# Antibody Fv design against a HicB-like antitoxin

The target was a HicB-like antitoxin domain-containing protein from Candidatus Falkowbacteria.

Target sequence: MENKTFQINLIAEKEGGYTVTVPQLPGCVSYGKTIEEAKRNIQEAVSLHLANVKEHNKRDFKSIINKTVFSTVIEIKESCA

Starting heavy (HC) and light (LC) chains, each numbered sequentially: VH: EVQLQQSGAELVKPGASVKLSCTASGFSLDYYYIHWVKQRPEKGLEWIGRINVELGITKYDPKFQDKATITADTSSNTAYLQLSSLTSEDTAVYYCAGSSYRGMDYWGQGTTLTVSS VL: DIQMTQSPASLSASVGETVTITCRASGNIRSQLAWYQQKQGKSPQLLVYNAKTLEDGVPSRFSGSGSGTQYSLKINSLQPEDFGSYYCQHYLIAPYTFGGGTKLEIK

Predicted complex (target, then binder):
Amino acid sequence: MENKTFQINLIAEKEGGYTVTVPQLPGCVSYGKTIEEAKRNIQEAVSLHLANVKEHNKRDFKSIINKTVFSTVIEIKESCA
Amino acid sequence: EVQLQQSGAELVKPGASVKLSCTASGFSLDYYYIHWVKQRPEKGLEWIGRINVELGITKYDPKFQDKATITADTSSNTAYLQLSSLTSEDTAVYYCAGSSYRGMDYWGQGTTLTVSS
Amino acid sequence: DIQMTQSPASLSASVGETVTITCRASGNIRSQLAWYQQKQGKSPQLLVYNAKTLEDGVPSRFSGSGSGTQYSLKINSLQPEDFGSYYCQHYLIAPYTFGGGTKLEIK
């Protein structure tokens, strides 16, 4: 399998540390005390999840791997009174 | 067909060590975390730790870090829980269970460990 | 470490009733929560994962809900096979602790 890139979102927690989510894999969530730890943990979780899906549901696996995803930002103007 | 088969009941003396096994059939342990869970009579479930079998990376509840050692052998598709310096508090049923990023969806049948002086 | 507080510890109900079991986490677990059923003398079995998703083969009378620190398992129209013990567990950050359990008994 070629290397596949997954987008991640890091959420700084009030209690410290980071929760990390993967938009392409809803429900796949990890946590780390540092950004580096959070990235390692989510990489491990995603790799294990993909291996499991590939073994048990090849159609879903192909859907995940073949999906093209783009990320961008939008600007929202606040109204002024 | 997918099954976690655990080793048989153990009766051991205090101070000894024991190694419990958990063998998968119908799937490869490489695709799962393997967890170990303790349940004392009429008590709830306690998470001991887990191993990422492919990478050999373990995590433990601090309560068990000096009591338990989790290992795996991918060639035999078997995970192990070694418990050391046994006391009566270690008398329990021990389960192995497999998971990915969701809950533990495969469970072994449990191994009863009795520590008797 | 995140602790799970499960209530009630025991519950008596009749066939056909609807019951709710709750778990509270000591910190935000981001819906990384599972529910298990354990019948006497048997291994636990997964019912719900990721707080709300039913495991394959679980009857639709079971439902999970909640987010953040507060979660619930609801069982509609209890059947004879639903009596037993129920446990929640989080799996956000190790240790992956269980709630104390709820024993559901026939009234």

All structures and binding changes here came from a computational model that rated predicted interfaces, and none was measured.

## Mutant 1

With LC R30E and L92Q, the modelled interface deteriorated sharply from the starting design, which remained the reference. LC Arg30 had formed a salt bridge with target Glu13 and lain against target Ile11 and Thr19, while LC Leu92 had rested on target Tyr31. The mutant could not be placed reliably. Facing a glutamate with another glutamate probably hurt, though the leucine swap may also have contributed.

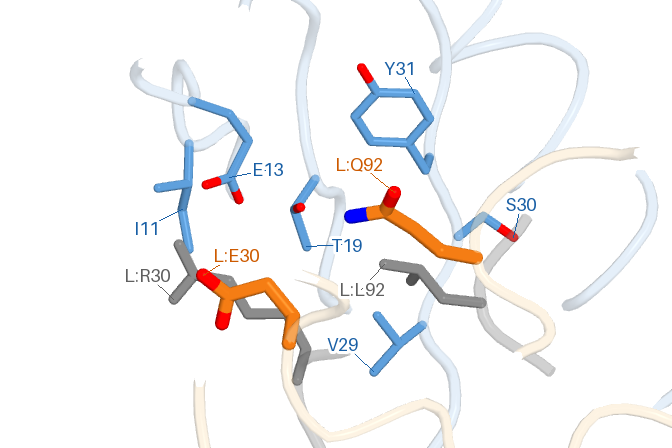
LC R30E and L92Q near target Ile11, Glu13, Thr19 and Tyr31, with old side chains gray, new ones orange and target residues blue. Here and below, any dashes link polar atoms that lie close in one sampled model; only those that persist from model to model count as bonds in the text.

## Mutant 2

HC Y33D plus N52Q had a strongly negative predicted effect. HC Tyr33 had covered Glu44 and Leu48 on a target helix, and HC Asn52 had hydrogen-bonded to the same glutamate. No dependable binding mode emerged. Aspartate would bring negative charge toward target Glu44 while giving up nonpolar surface, and the longer glutamine might not preserve the hydrogen bond.

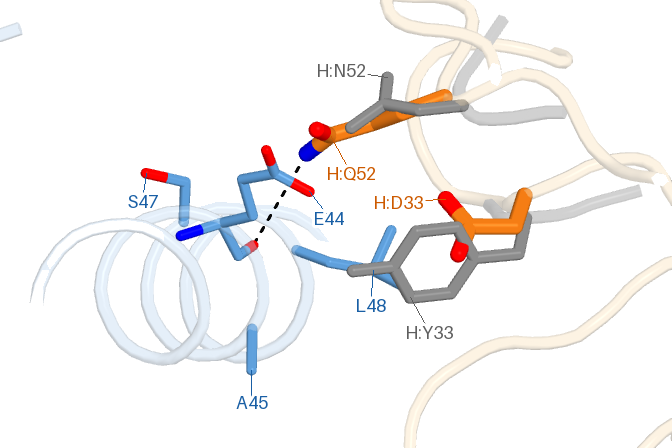
HC Y33D and N52Q beside target Glu44 and Leu48.

## Mutant 3

The pair HC N52R and S99I was far inferior by the score. Arginine might seem a natural partner for target Glu44, but the model found no convincing complex. It may have been too long for the space where HC Asn52 made its hydrogen bond. HC Ser99 had only grazed target Leu48, so the bulkier isoleucine could also have caused crowding.

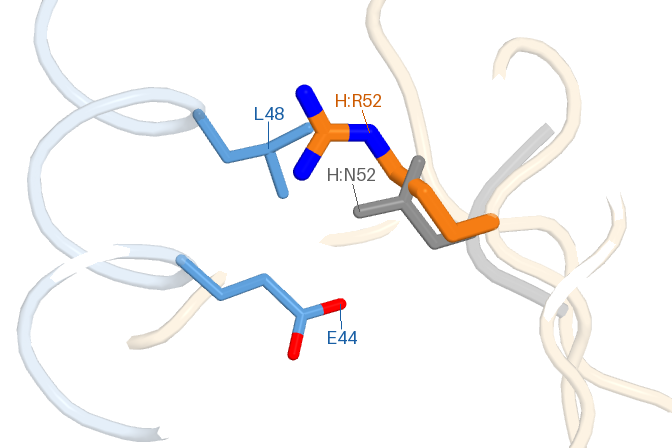
HC N52R laid onto the reference pose, near target Glu44 and Leu48.

## Mutant 4

HC Y31L with Y33F left the modelled interface about as good as before, and the reference was unchanged. HC Leu31 still lay against target Ala51 and Glu55, and HC Phe33 still covered target Glu44 and Leu48. HC Asn52 also settled against that glutamate. In this background, nonpolar packing apparently sufficed without either tyrosine hydroxyl.

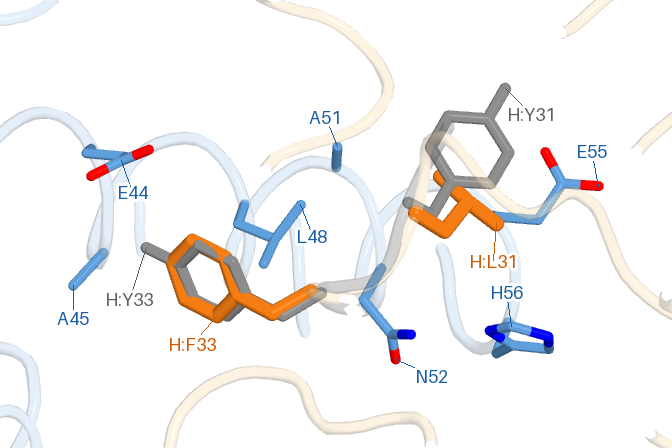
HC Y31L and Y33F with target Glu44, Leu48, Ala51 and Glu55.

## Mutant 5

HC K59N and S100T together were expected to enhance affinity, and this mutant became the reference. HC Ser100 had touched target Asn52, and threonine, with its extra methyl group, reached target Leu48 too. HC Asn59 gave up the lysine's marginal contact with target Asn41.

Nearby, HC Tyr31 and Asn52 gained packing on target Asn52 and Glu44, respectively, while HC Tyr32 lost its hydrogen bond to target His56. A snugger fit along the helix was a plausible explanation, but neither swap was tested alone.

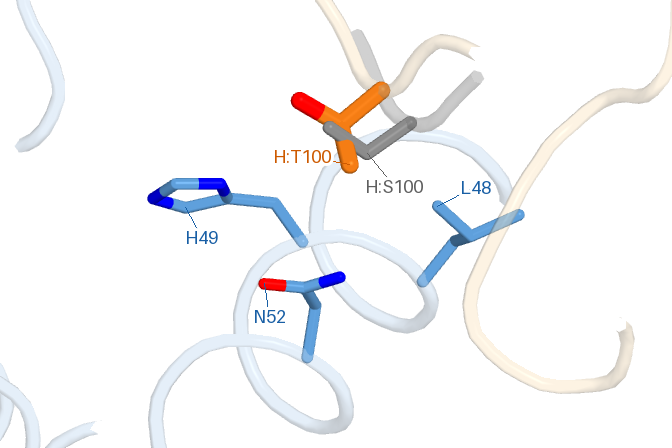
HC S100T next to target Leu48, His49 and Asn52.

## Mutant 6

For HC Y31F and Y33V, the predicted effect was negative. In the reference, HC Tyr31 packed against target Ala51, Asn52 and Glu55 and hydrogen-bonded to the latter two. Phenylalanine merely brushed target Leu48 and Ala51. The smaller HC Val33 kept target Leu48 but lost Glu44.

HC Arg50, Leu55 and Ile57 picked up that glutamate, yet HC Tyr32, Thr100 and Tyr101 each lost a contact. Since mutant 4 had tolerated losing both hydroxyls, reduced bulk at HC position 33 and a shifted fit seemed likelier causes than hydroxyl loss alone.

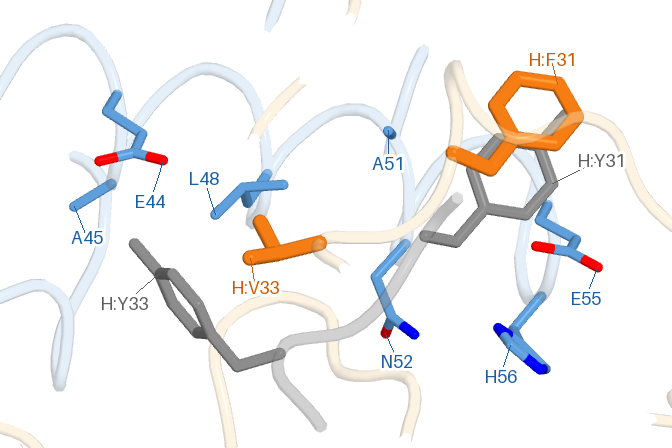
HC Y31F and Y33V with target Glu44, Leu48, Ala51, Asn52 and Glu55.

## Mutant 7

The modelled interface improved with HC N59K and LC E55A, and both were carried forward. The restored HC Lys59 regained only a faint contact with target Asn41, and LC position 55 had no stable target contact before or after. The contacts therefore did not explain the gain. Both swaps made the binder more positive, which might suit this glutamate-rich surface.

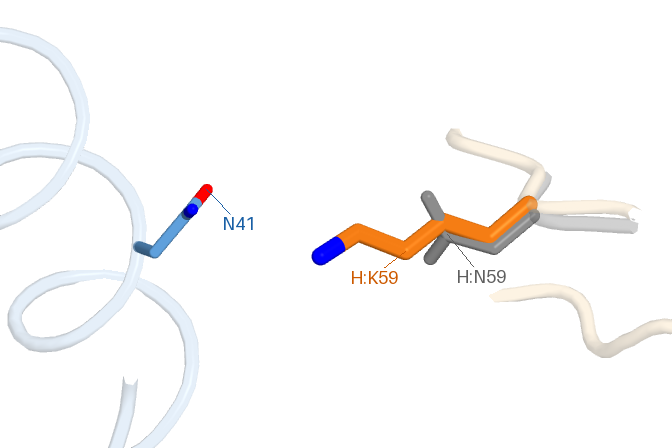
HC N59K near target Asn41.

## Mutant 8

LC N50Y combined with I93Y was inferior by the score. LC Tyr50 packed against target Gly27, which asparagine had only skimmed, and LC Tyr93 took over the isoleucine's contact with target Tyr31. The contacts gave no clear reason for the decline, and larger rings evidently did not guarantee a better fit.

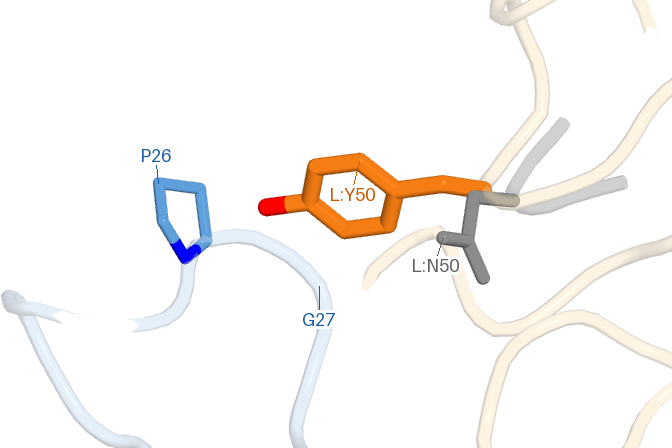
LC N50Y beside target Pro26 and Gly27.

## Mutant 9

HC Y33F, K59R and Y101I, together with LC R30L, were expected to reduce affinity greatly. No trustworthy pose was obtained. HC Tyr101 had lain across target Gly27, Cys28 and His49, which a short, branched isoleucine might cover poorly. LC Leu30 could not reproduce the arginine's salt bridge to target Glu13. HC Y33F had been tolerated in mutant 4, making it a weaker suspect, while the role of HC K59R was unresolved.

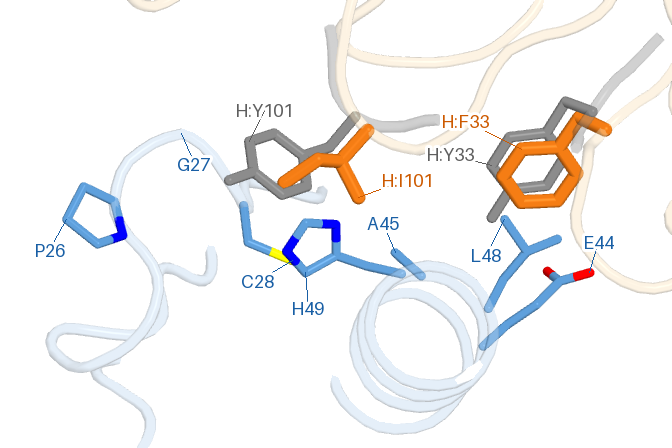
HC Y101I and Y33F with target Gly27, Cys28, Glu44, Leu48 and His49.

## Mutant 10

HC Y32G and K59R made the modelled interface deteriorate severely, leaving the binder's placement uncertain. HC Tyr32 had hydrogen-bonded to target Asn52. Glycine removed that side chain and may also have loosened the first HC binding loop. HC Lys59 had been only marginally engaged with target Asn41, but the arginine replacing it could not be cleared of blame.

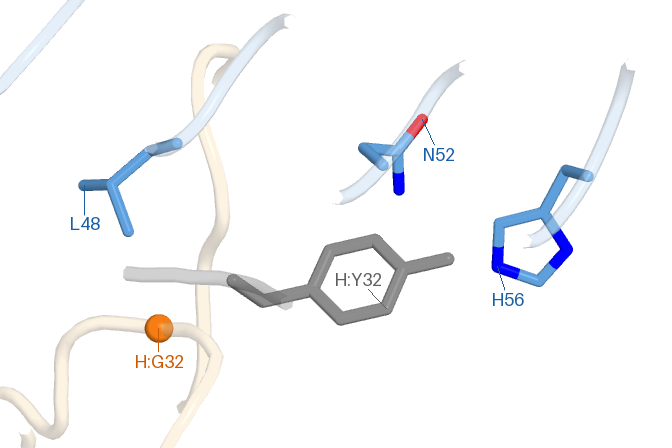
HC Y32G near target Leu48, Asn52 and His56.

## Mutant 11

The predicted effect of HC Y31E, N52S and Y101S with LC I93P was heavily negative, and no reliable complex was found. HC Glu31 would put an acid near target Glu55. The serines shortened the HC side chains that had reached target Glu44 and the Gly27, Cys28 and His49 patch. Proline could have distorted the LC loop beside target Tyr31. Any of these might have been responsible.

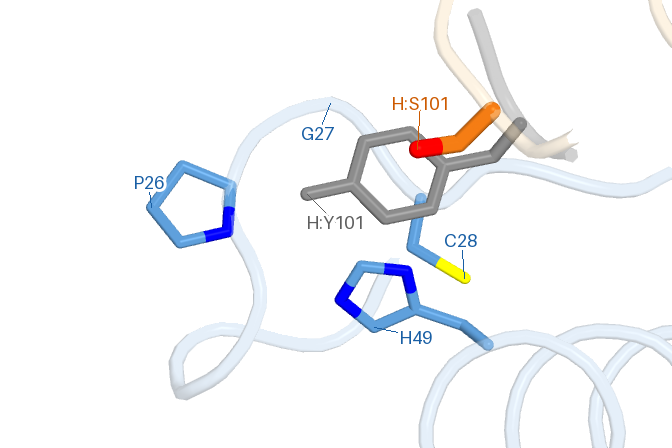
HC Y101S laid onto the reference pose, with target Gly27, Cys28 and His49.

## Mutant 12

LC G27R plus I93T was superior by the score and became the reference. LC Gly27 had made no lasting target contact, whereas arginine formed a salt bridge with target Glu13 and lay against Glu15. LC Thr93 preserved the packing on target Tyr31. A long, positive side chain seemed well matched to this acidic edge, although its contribution was not separated from the threonine's.

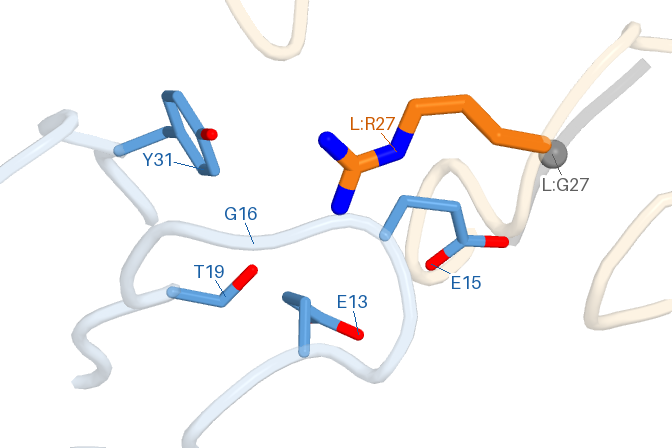
LC G27R with target Glu13, Glu15 and Tyr31.

## Mutant 13

HC T100D and LC L92T were expected to reduce affinity substantially. HC Thr100 had fitted against target Leu48 and Asn52, but aspartate hardly reached either. LC Thr92 only grazed target Ser30 and Tyr31, where leucine had packed on the ring. LC Arg27 also lost its salt bridge to target Glu13. Trading nonpolar surface for polar groups probably loosened the fit of both chains.

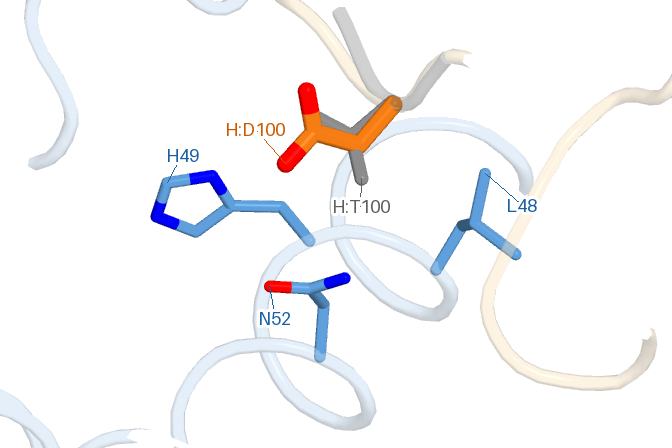
HC T100D beside target Leu48, His49 and Asn52.

## Mutant 14

With HC L29I, E54Y and Y101K and LC Y96A, the modelled interface improved, and all four swaps entered the reference. HC Tyr54 packed on target Ser47 and Ala51, where glutamate had made no stable contact. HC Lys101 kept the tyrosine's packing on target Gly27, Cys28 and His49, but exchanged a hydrogen bond to His49 for one to the backbone of target Pro26. HC position 29 and LC position 96 had no steady target contact in either form.

The fit along the helix also shifted. HC Asn52 gained target Leu48, and HC Leu55 and Ile57 gained target Glu44. HC Tyr33 lost its packing on that glutamate, HC Thr100 lost its packing on the leucine, and HC Tyr32 lost its bond to target Asn52. Wider helix coverage and a more positive charge were plausible benefits, though no single swap could be credited.

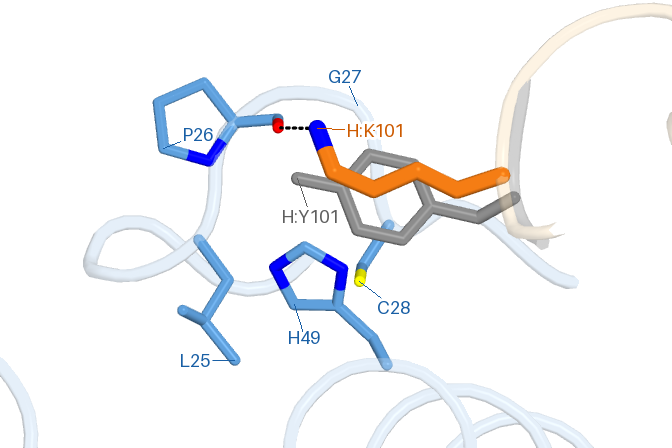
HC Y101K with target Pro26, Gly27, Cys28 and His49.

## Mutant 15

HC N52R with LC R30L proved far inferior by the score and yielded no credible pose. HC Asn52 had hydrogen-bonded to target Glu44 and packed against it and Leu48. LC Arg30 had engaged target Ile11, Glu13 and Thr19. Leucine could offer packing but no salt bridge, and arginine again may have crowded the helix. Both swaps had appeared in earlier poor mutants, but never alone.

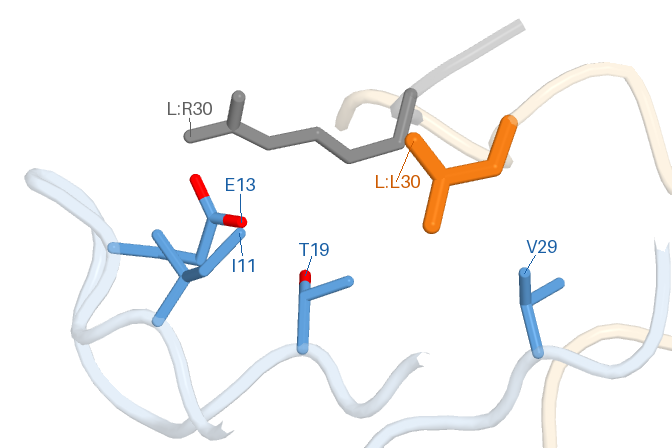
LC R30L near target Ile11, Glu13 and Thr19.

## Mutant 16

LC R27E and L92R had a large negative predicted effect. By now, LC Arg27 packed on target Glu15 and Tyr31 and hydrogen-bonded to that tyrosine and the target Gly16 backbone. Glutamate replaced all this with a like charge near target Glu15. LC Asn28 also lost its backbone bond to that residue, and LC Arg30 lost target Ile11.

LC Arg92 kept the packing on target Tyr31 and added a salt bridge to Glu13 and a hydrogen bond to Thr19. Repulsion at LC position 27 may have outweighed these gains.

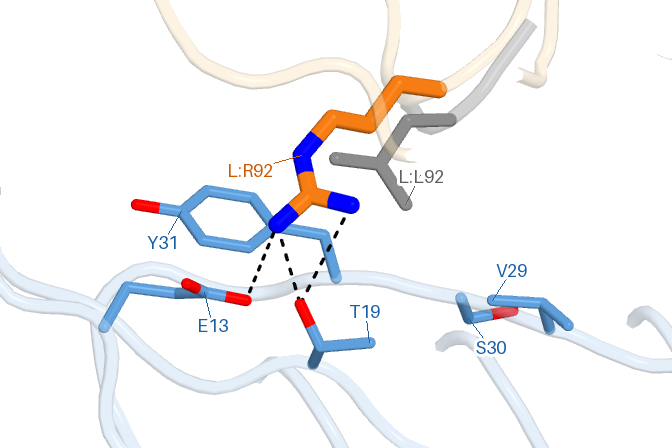
LC L92R with target Glu13, Thr19 and Tyr31.

## Mutant 17

The modelled interface deteriorated markedly with HC Y31N and K101Y. HC Asn31 retained target Ala51 and Glu55, including a hydrogen bond to the latter, but lost the tyrosine's reach to target Asn52 and His56. HC Tyr101 touched only target His49, without the lysine's contacts to Pro26, Gly27 and Cys28.

HC Tyr54 came away from target Ser47 and Ala51, and HC Asn52 from target Leu48. New hydrogen bonds from HC Ser28 and Tyr32 to target Glu55, Asn52 and His56 apparently could not compensate for the thinner packing.

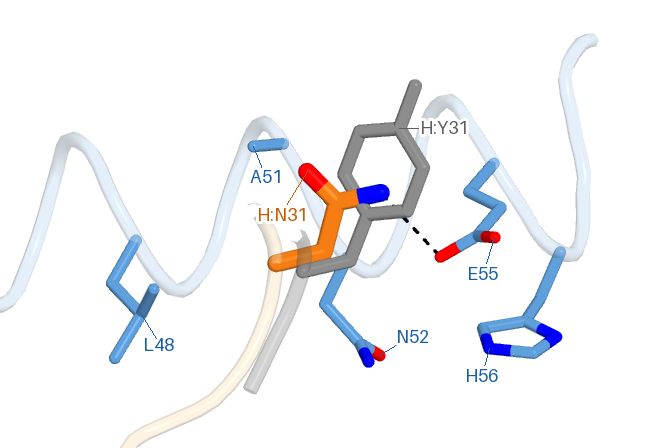
HC Y31N with target Ala51, Asn52, Glu55 and His56.

## Mutant 18

HC K101Y with LC R30E, T93I and A96I was expected to reduce affinity considerably. LC Glu30 still touched target Thr19, but lost Ile11 and faced Glu13 with a like charge. HC Tyr101 covered target Gly27, Cys28 and His49 without the bond to the Pro26 backbone.

LC Ile93 stayed on target Tyr31, and LC Ile96 made no stable target contact. LC Leu92 gained target Ser30, while HC Asn52 lost packing on target Glu44. The charge reversal was a likely contributor, as in mutant 1.

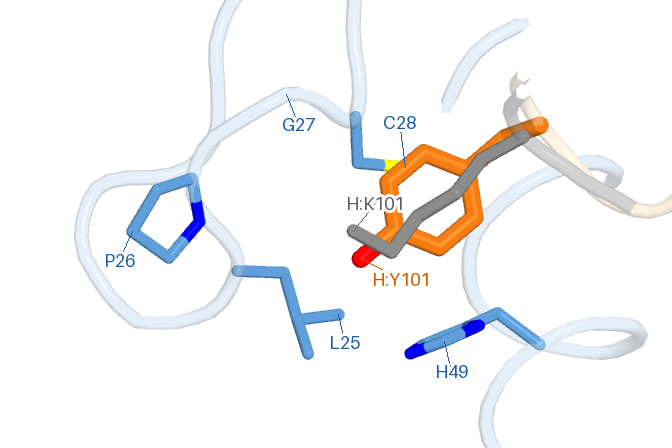
HC K101Y beside target Pro26, Gly27, Cys28 and His49.

## The best design

Mutant 14 was the best overall, far superior to the start by the score and with a confidently predicted interface. It carried HC L29I, E54Y, S100T and Y101K, plus LC G27R, E55A, I93T and Y96A.

Final sequences: VH: EVQLQQSGAELVKPGASVKLSCTASGFSIDYYYIHWVKQRPEKGLEWIGRINVYLGITKYDPKFQDKATITADTSSNTAYLQLSSLTSEDTAVYYCAGSTKRGMDYWGQGTTLTVSS VL: DIQMTQSPASLSASVGETVTITCRASRNIRSQLAWYQQKQGKSPQLLVYNAKTLADGVPSRFSGSGSGTQYSLKINSLQPEDFGSYYCQHYLTAPATFGGGTKLEIK

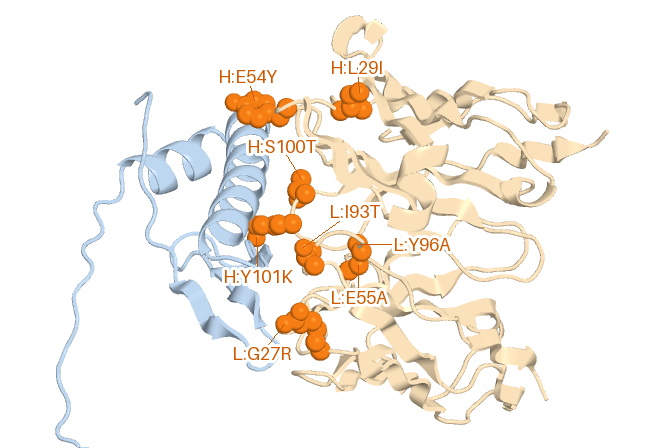
The whole final complex, with the target pale blue, the binder pale orange and side chains that differ from the start as orange spheres.

## What the predictions favored

On the target's acidic edge, the predictions favored arginine at LC positions 27 and 30, facing target Glu15 and Glu13. Beside it, target Tyr31 was covered by LC Leu92 and a modest side chain at LC position 93, either threonine or isoleucine.

Along the target helix, they favored broad packing by HC Tyr31, Tyr32, Tyr33 and Tyr54, with leucine at 31 and phenylalanine at 33 tolerated early on. Target Glu44 was met by a compact hydrogen-bond partner, HC Asn52, along with packing from HC Leu55 and Ile57 and a salt bridge from HC Lys59. HC position 100 suited a small, neutral residue. HC position 101 suited a side chain long enough to cover target Gly27, Cys28 and His49, with lysine also bonding to the Pro26 backbone.

The predictions disfavored mutants with acids at LC positions 27 or 30 or HC positions 31, 33 or 100. Those with leucine at LC position 30, arginine at HC positions 52 or 59, or much smaller residues at HC positions 32, 33 or 101 also fared badly. Because every mutant combined swaps, these preferences remained inferences.